The target is a bacterial EndoU nuclease domain-containing protein from Pseudomonadota, possibly a single domain of it: MWRLKHFFTVATSTDLGLSASNQKYVDILSPEAKQHILFGDSPTSGGHLYPGNPGETAYPKDWSADKVVHEIGDIATPPDTKWFAQTGTGGMYTAKGDPAKWVAYEVRDGVHIRVVYQPATGKIVTAFPDNKPVPPASKPIKK

The starting design is a 64-residue minibinder: QPLTAGERAELDRLERRVRRLLARMAREQYQEMLRDPGATDADLDAFLREFNRVMRAVARAFAQ

Co-folded model of the target and the binder:
């Protein structure tokens, strides 16, 4: 008990700062989305925290859970973030009436990140390292 | 005494296996907390901070 407590105390100072700063993302990034992004919903669905679930891309080894949350929130919250329609044609809903998904693509510390957002809920759905090229020359969604 | 290249590669593989196990355990614990009506968002954030502490301790233990 004493030995584990000592390790934990030394390891956490930087993460405390990020954890406190990440409170500004509580409205856009739910605990359920954090579960999916960081750990996954199952061994084969989500889970991008290094080393990643099998078949999933992974954030760098030196990115803590709080660093991952910070970068995703910092991509998604600026009013000038460029969003593109993943489903539908740029509205809040698809033609079938499902909530539309919008995507943003940004590079942070050399990591190409895709963020998936639902405007109808105001929530991030998922976000992961994506080695695919920057999206085709389609028009960003106008807010 | 420095590790050989082979020993370093072995430690890297072991670290990845340990981290995958810890991430699986964290997934199961976080899912339990999500189902618990008594768990608050603050409890979930505190769990992430504790998990980060554990992962940093693992990283330090395997660093050479």
């Amino acid at each position: 008990m004493w030995r584990l407590k000592h390790f934990f105390t030394v390891a956490t100072s930087t993460d405390l700062g990020l954890s406190a700063s990440n409170q500004k993302y509580v409205d856009i990034l739910s605990p359920e989305a954090k579960q999916h992004i960081l750990f996954g919903d199952s061994p084969t669905s989500g889970g991008h925290l290094y080393p990643g679930n099998p078949g999933e891309t992974a954030y760098p080894k030196d990115w803590s859970a709080d660093k991952v949350v910070h970068e995703i929130g910092d991509i998604a919250t600026p009013p000038d973030t460029k969003w593109f329609a993943q489903t539908g044609t740029g509205g809040m809903y698809t033609a079938k009436g499902d909530p539309a998904k919008w995507v943003a693509y940004e590079v942070r510390d050399g990591v190409h990140i895709r963020v998936v957002y639902q405007p109808a809920t105001g929530k991030i759905v998922t976000a992961f390292p994506d080695n695919k090229p920057v999206p085709p020359a389609s028009k960003p969604i106008k807010k | 005494q420095p590790l050989t290249a082979g020993e370093r590669a072995e430690l890297d593989r072991l670290e990845r296996r340990v981290r995958r196990l810890l991430a699986r355990m964290a997934r199961e614990q976080y899912q339990e907390m999500l189902r618990d009506p008594g768990a608050t968002d603050a409890d979930l954030d505190a769990f992430l901070r504790e998990f980060n502490r554990v992962m940093r301790a693992v990283a330090r233990a395997f660093a050479q």

The site centres on a hydrophobic patch formed by the target's Leu38, Phe39 and Leu49. Around it lie helical residues from Pro31 to Gln35, loops bearing Gly40 to Pro43, Tyr50, Pro51 and Lys61, and a polar edge that includes Asp15, Ala65 and Asp66. The binder meets this surface with two helices. All structures and outcomes described here are predictions, with no affinity measurement behind them. Each mutant is made from, and compared with, the best design so far, called the incumbent. Mutations always refer to binder residues.

Asp45Asn/Asn52Arg alters two polar positions on the second helix. Asp45 forms a salt bridge with target Lys34 and a hydrogen bond with Gln23, while Asn52 bonds to target Asp66 and the backbone of Ala65. The modelled interaction gets much weaker, and the starting design is kept. The mutant cannot be placed reliably, so its contacts are unknown. Either the lost charge at 45 or the long side chain at 52 could be responsible.

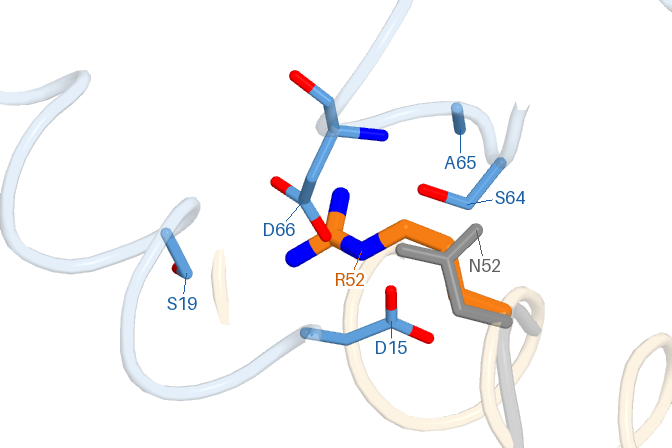
Asn52Arg, laid onto the earlier pose, near target Ser64, Ala65 and Asp66, with the old side chain gray, the new one orange and target residues blue. Here and below, any dashes link polar atoms that lie close in one sampled model; the text counts only contacts that most of the models share.

Val54Trp enlarges a second-helix residue that has no consistent contact with the target. The result is a weaker modelled interaction, and valine stays. The indole reaches target Phe7, but binder Arg27 loses its backbone hydrogen bond to target Gln35. Accommodating the ring may disturb the fit elsewhere.

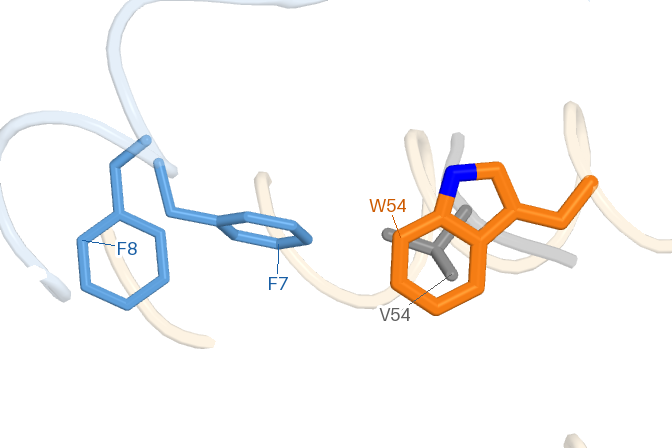
Val54Trp with target Phe7 and Phe8.

In Ala23Val/Leu34Glu, both on the first helix, the original alanine only grazes target Phe39, and the leucine lies against target Pro31, Glu32 and Gln35. The modelled interaction weakens, and neither mutation is retained. Val23 does pack against Phe39, but Glu34, despite bonding to the backbone of target Glu32, puts a negative charge beside that acid. Repulsion is a plausible cause, although the pairing leaves it unproven.

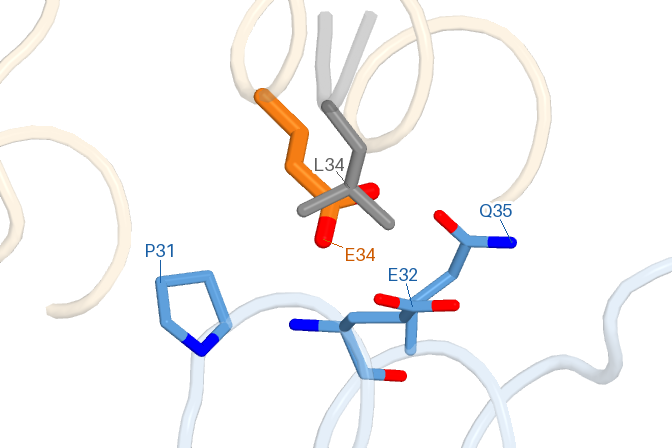
Leu34Glu with target Pro31, Glu32 and Gln35.

Glu15Tyr/Arg20Tyr replaces a first-helix glutamate that pairs with target Lys61 and an arginine that rests on target Pro51. A much weaker modelled interaction rules the pair out. Tyr20 still meets Pro51, but Tyr15 hardly reaches Lys61, the binder shifts, and its Arg19 leaves both residues. The missing salt bridge, the added bulk or both may explain this.

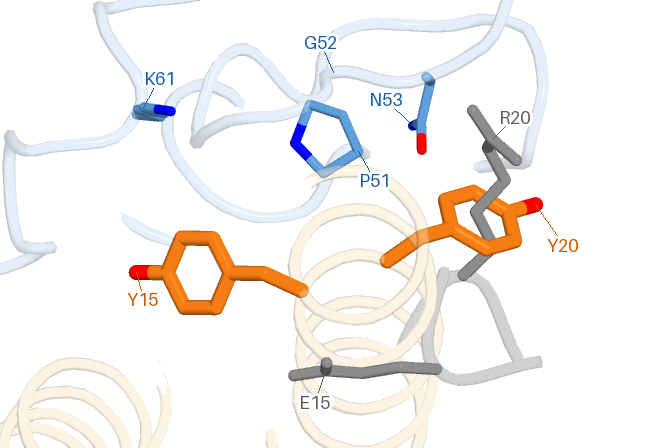
Glu15Tyr/Arg20Tyr with target Pro51, Gly52, Asn53 and Lys61.

Arg19Glu reverses the charge of a first-helix residue lying against target Tyr50, Pro51 and Lys61. The modelled interaction gets stronger, and this mutant becomes the incumbent. Glu19 keeps the packing on both rings, hydrogen-bonds to Tyr50 and forms a salt bridge with Lys61. An acid probably suits the neighbouring lysine better than another positive charge does.

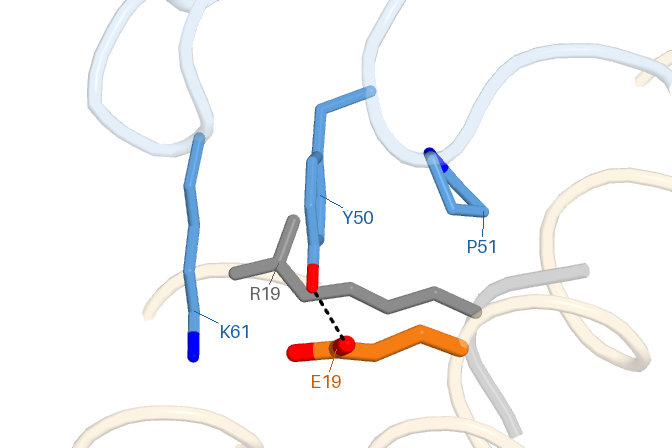
Arg19Glu with target Tyr50, Pro51 and Lys61.

Tyr30Trp widens a first-helix ring that sits against target Gln35 and Phe39. The modelled interaction is essentially unchanged, so tyrosine remains. Tryptophan keeps those partners, touches target Lys34 and bonds to the backbone of Pro31, while binder Asp45 loses its salt bridge to Lys34. The gains and losses may cancel.

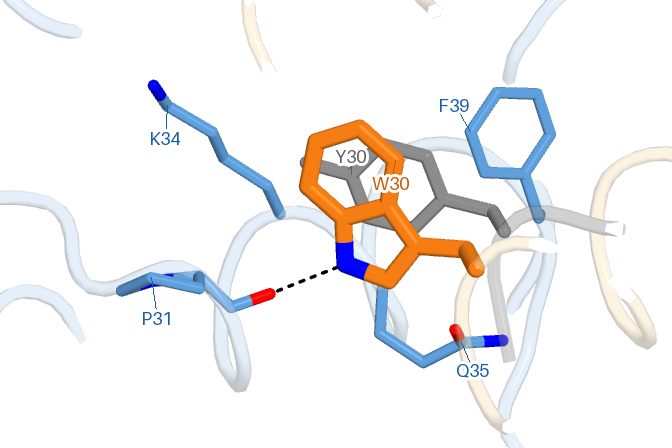
Tyr30Trp with target Pro31, Lys34, Gln35 and Phe39.

Arg60Tyr falls late in the second helix, where the arginine has no lasting hold on the target. It makes little difference to the modelled interaction and is not adopted. Tyrosine finds no stable partner either, suggesting that the position lies outside the interface.

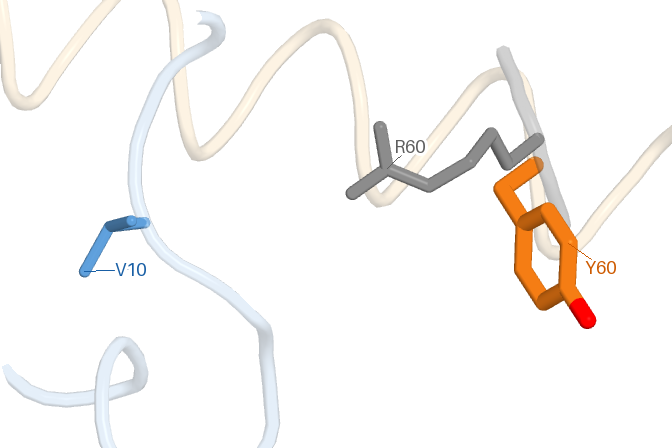
Arg60Tyr with target Val10.

Leu22Phe changes a first-helix residue that likewise lacks a regular target contact. Here the modelled interaction becomes weaker, and the incumbent stands. Phenylalanine gains no partner, and binder Phe47 loses touch with target Leu4. The contacts do not clearly explain the result.

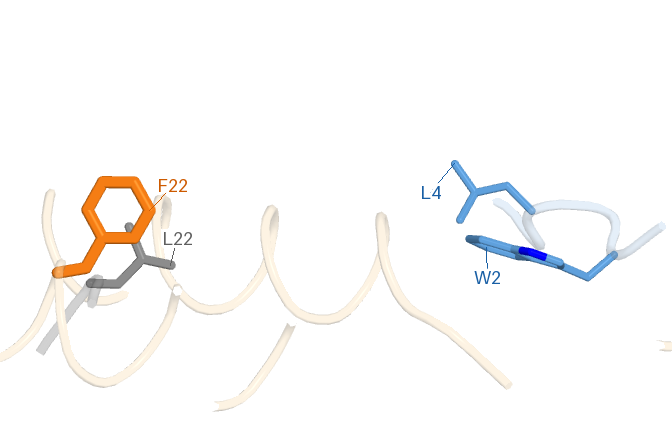
Leu22Phe with target Trp2 and Leu4.

Leu44Ile exchanges isomers at a second-helix position that packs against target Pro31. The modelled interaction weakens sharply, and leucine is kept. Ile44 no longer holds the proline, and neighbouring Asp45 loses its salt bridge to target Lys34. Isoleucine branches closer to the backbone, which may spoil both its reach and its fit in the helix.

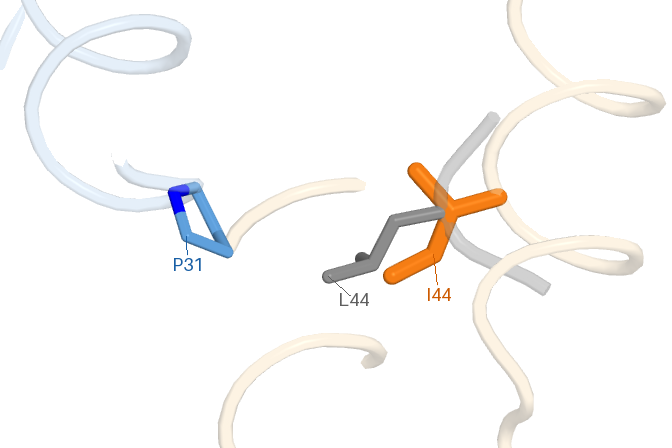
Leu44Ile with target Pro31.

Glu19Arg/Ala23Ile gives up the glutamate's bonds to target Tyr50 and Lys61 and enlarges an alanine that now touches target Pro51. The modelled interaction strengthens, making this the new incumbent. Arg19 resumes its original contacts, Ile23 packs against target Phe39 and Leu49, and binder Arg27 has its backbone bond to target Gln35 again. Because this design differs from the start only at 23, isoleucine accounts for the gain over the start, probably by filling space beside the hydrophobic patch. Glu19 with Ile23 is untested.

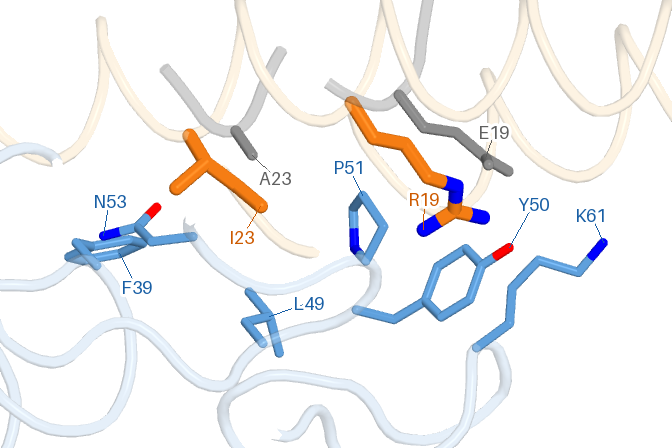
Glu19Arg/Ala23Ile with target Phe39, Leu49, Tyr50, Pro51, Asn53 and Lys61.

Arg56Trp replaces the second-helix partner in a salt bridge with target Asp15. The modelled interaction is far weaker, and arginine stays. No dependable pose emerges, so the cause is uncertain. Tryptophan cannot pair with the acid, and its rigid ring may fit poorly at this polar edge.

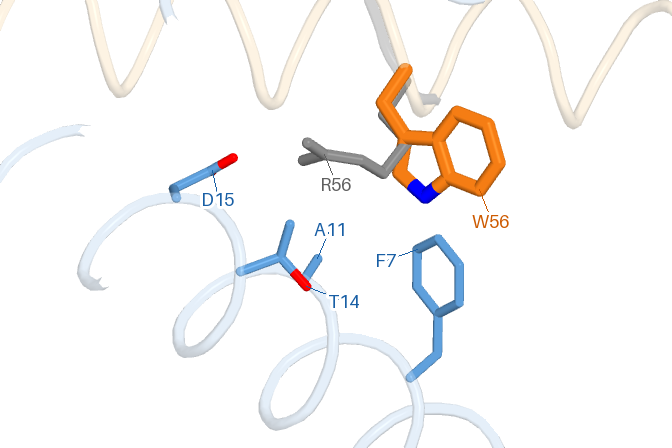
Arg56Trp, laid onto the earlier pose, with target Phe7, Ala11, Thr14 and Asp15.

Arg20Ala trims a side chain that lies on target Pro51 and bonds to the backbone of Gly52. The modelled interaction holds about level, and the incumbent is retained. Alanine only brushes Pro51, so the arginine's contacts appear dispensable. This hints that losing Arg20 was not in itself the problem in the double tyrosine mutant.

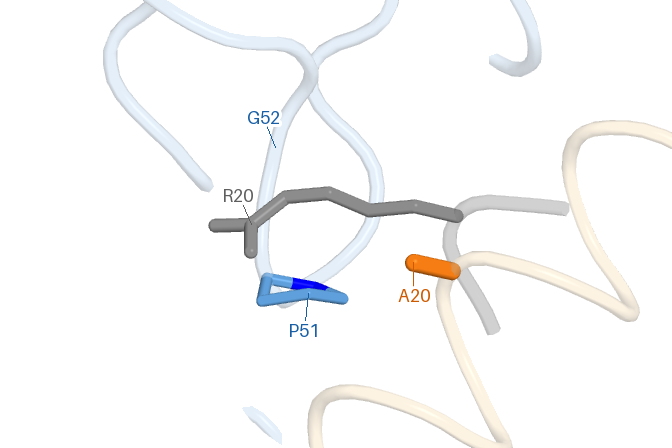
Arg20Ala with target Pro51 and Gly52.

Arg53Glu reverses a second-helix charge that has no persistent target partner in the incumbent. With the modelled interaction much the same, the mutation is left behind. Glu53 touches target Ala11 but also approaches Asp15, so a small gain in packing may be offset by repulsion.

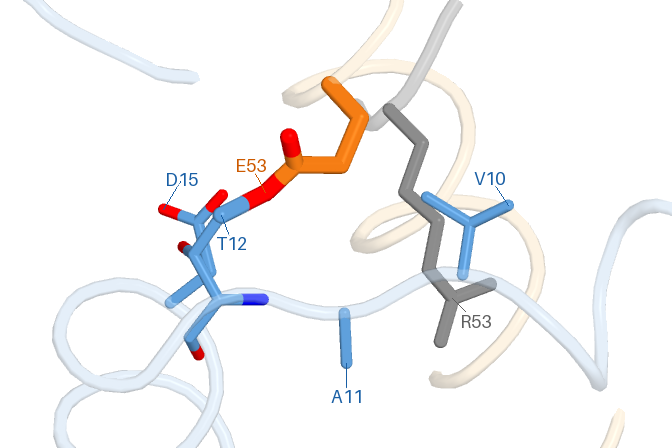
Arg53Glu with target Val10, Ala11, Thr12 and Asp15.

Arg27Glu alters a first-helix residue that makes a backbone hydrogen bond with target Gln35 and stretches across Phe39, Gly40, Ser42 and Pro43. The modelled interaction gets much weaker, and the mutant is discarded. The binder moves, leaving Glu27 paired with target Lys34 but near Asp66, and binder Ile23 is pulled off target Phe39 and Leu49. The new salt bridge apparently cannot make up for the original fit.

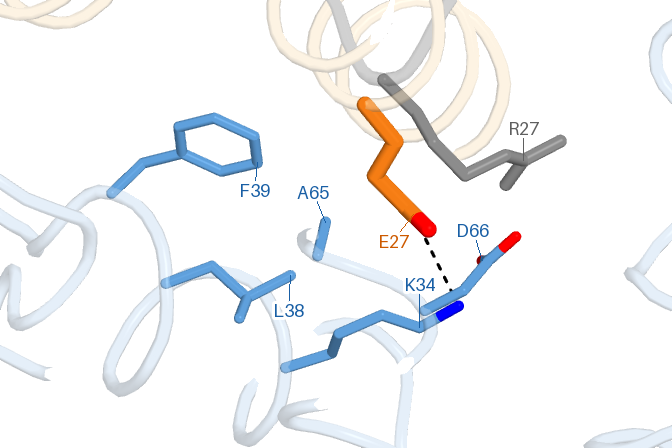
Arg27Glu, with the old binder laid onto the new pose, near target Lys34, Leu38, Phe39, Ala65 and Asp66.

Arg27Thr puts a short, neutral side chain in place of the same loop-spanning arginine. Again the modelled interaction is far weaker, and Arg27 remains. Threonine makes only glancing contact with target Gln35, Phe39 and Gly40. Since acidic and neutral replacements both fare badly, arginine's reach along the loop probably matters, perhaps together with its charge.

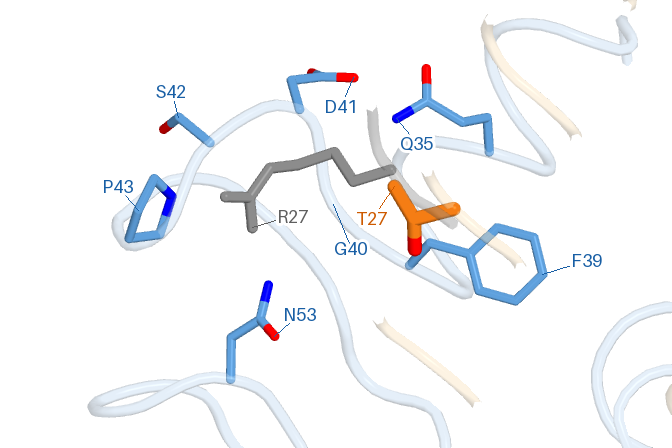
Arg27Thr with target Gln35, Phe39 to Pro43 and Asn53.

Asn52Asp converts to an acid the second-helix amide that bonds to target Asp66 and the backbone of Ala65. The modelled interaction grows stronger, and the mutant takes over as incumbent. Asp52 packs against target Ser64 and Ala65 and bonds to the backbones of Ala65 and Asp66. These residues begin a helix, whose exposed NH groups probably favor a carboxylate even with an acid nearby. The gain comes despite the loss of binder Arg56's salt bridge to target Asp15, suggesting that the lost bridge alone does not explain the Arg56Trp result.

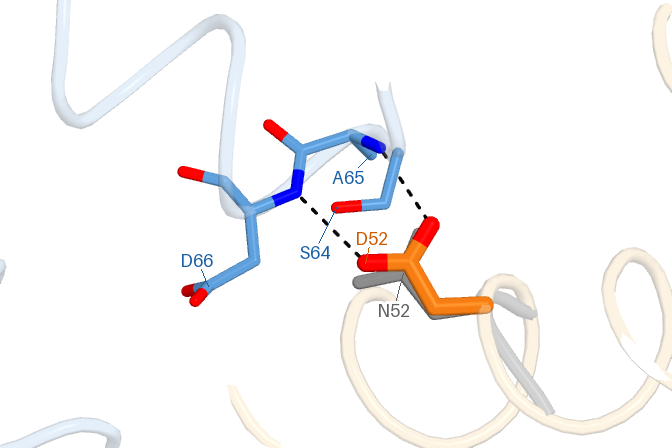
Asn52Asp, with the old binder laid onto the new pose, at target Ser64, Ala65 and Asp66.

The best design overall carries Ala23Ile/Asn52Asp, with position 19 back at arginine. Its interface is confidently predicted, and its modelled interaction is far stronger than at the start: QPLTAGERAELDRLERRVRRLLIRMAREQYQEMLRDPGATDADLDAFLREFDRVMRAVARAFAQ

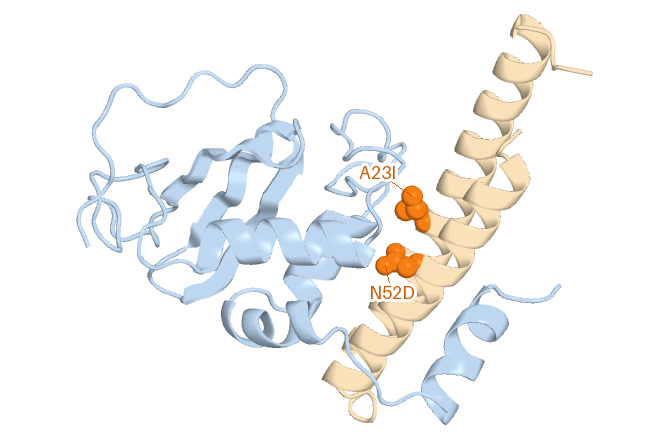
The final complex, with the target pale blue, the binder pale orange and side chains that differ from the start as orange spheres.

The predictions favor a binder that covers target Phe39 and its neighbours with hydrophobic side chains. Ile23 fills this role, alongside binder Tyr30, Phe47, Leu48 and Phe51. Around that core, they favor a long arginine at 27 over the target's Gly40 to Pro43 loop, leucine at 44 against target Pro31, and aspartate at 52 against the backbone of target Ala65 and Asp66. Acids suit the target's lysines: Glu19 helps beside Lys61 when position 23 is alanine, and Glu15 and Asp45 keep their salt bridges, though neither is tested alone. Binder positions 20, 30, 53 and 60 tolerate the single substitutions tried. The predictions argue against shortening Arg27, using isoleucine at 44, placing large aromatic rings at 22, 54 or 56 and, less certainly, setting an acid at 34 beside target Glu32.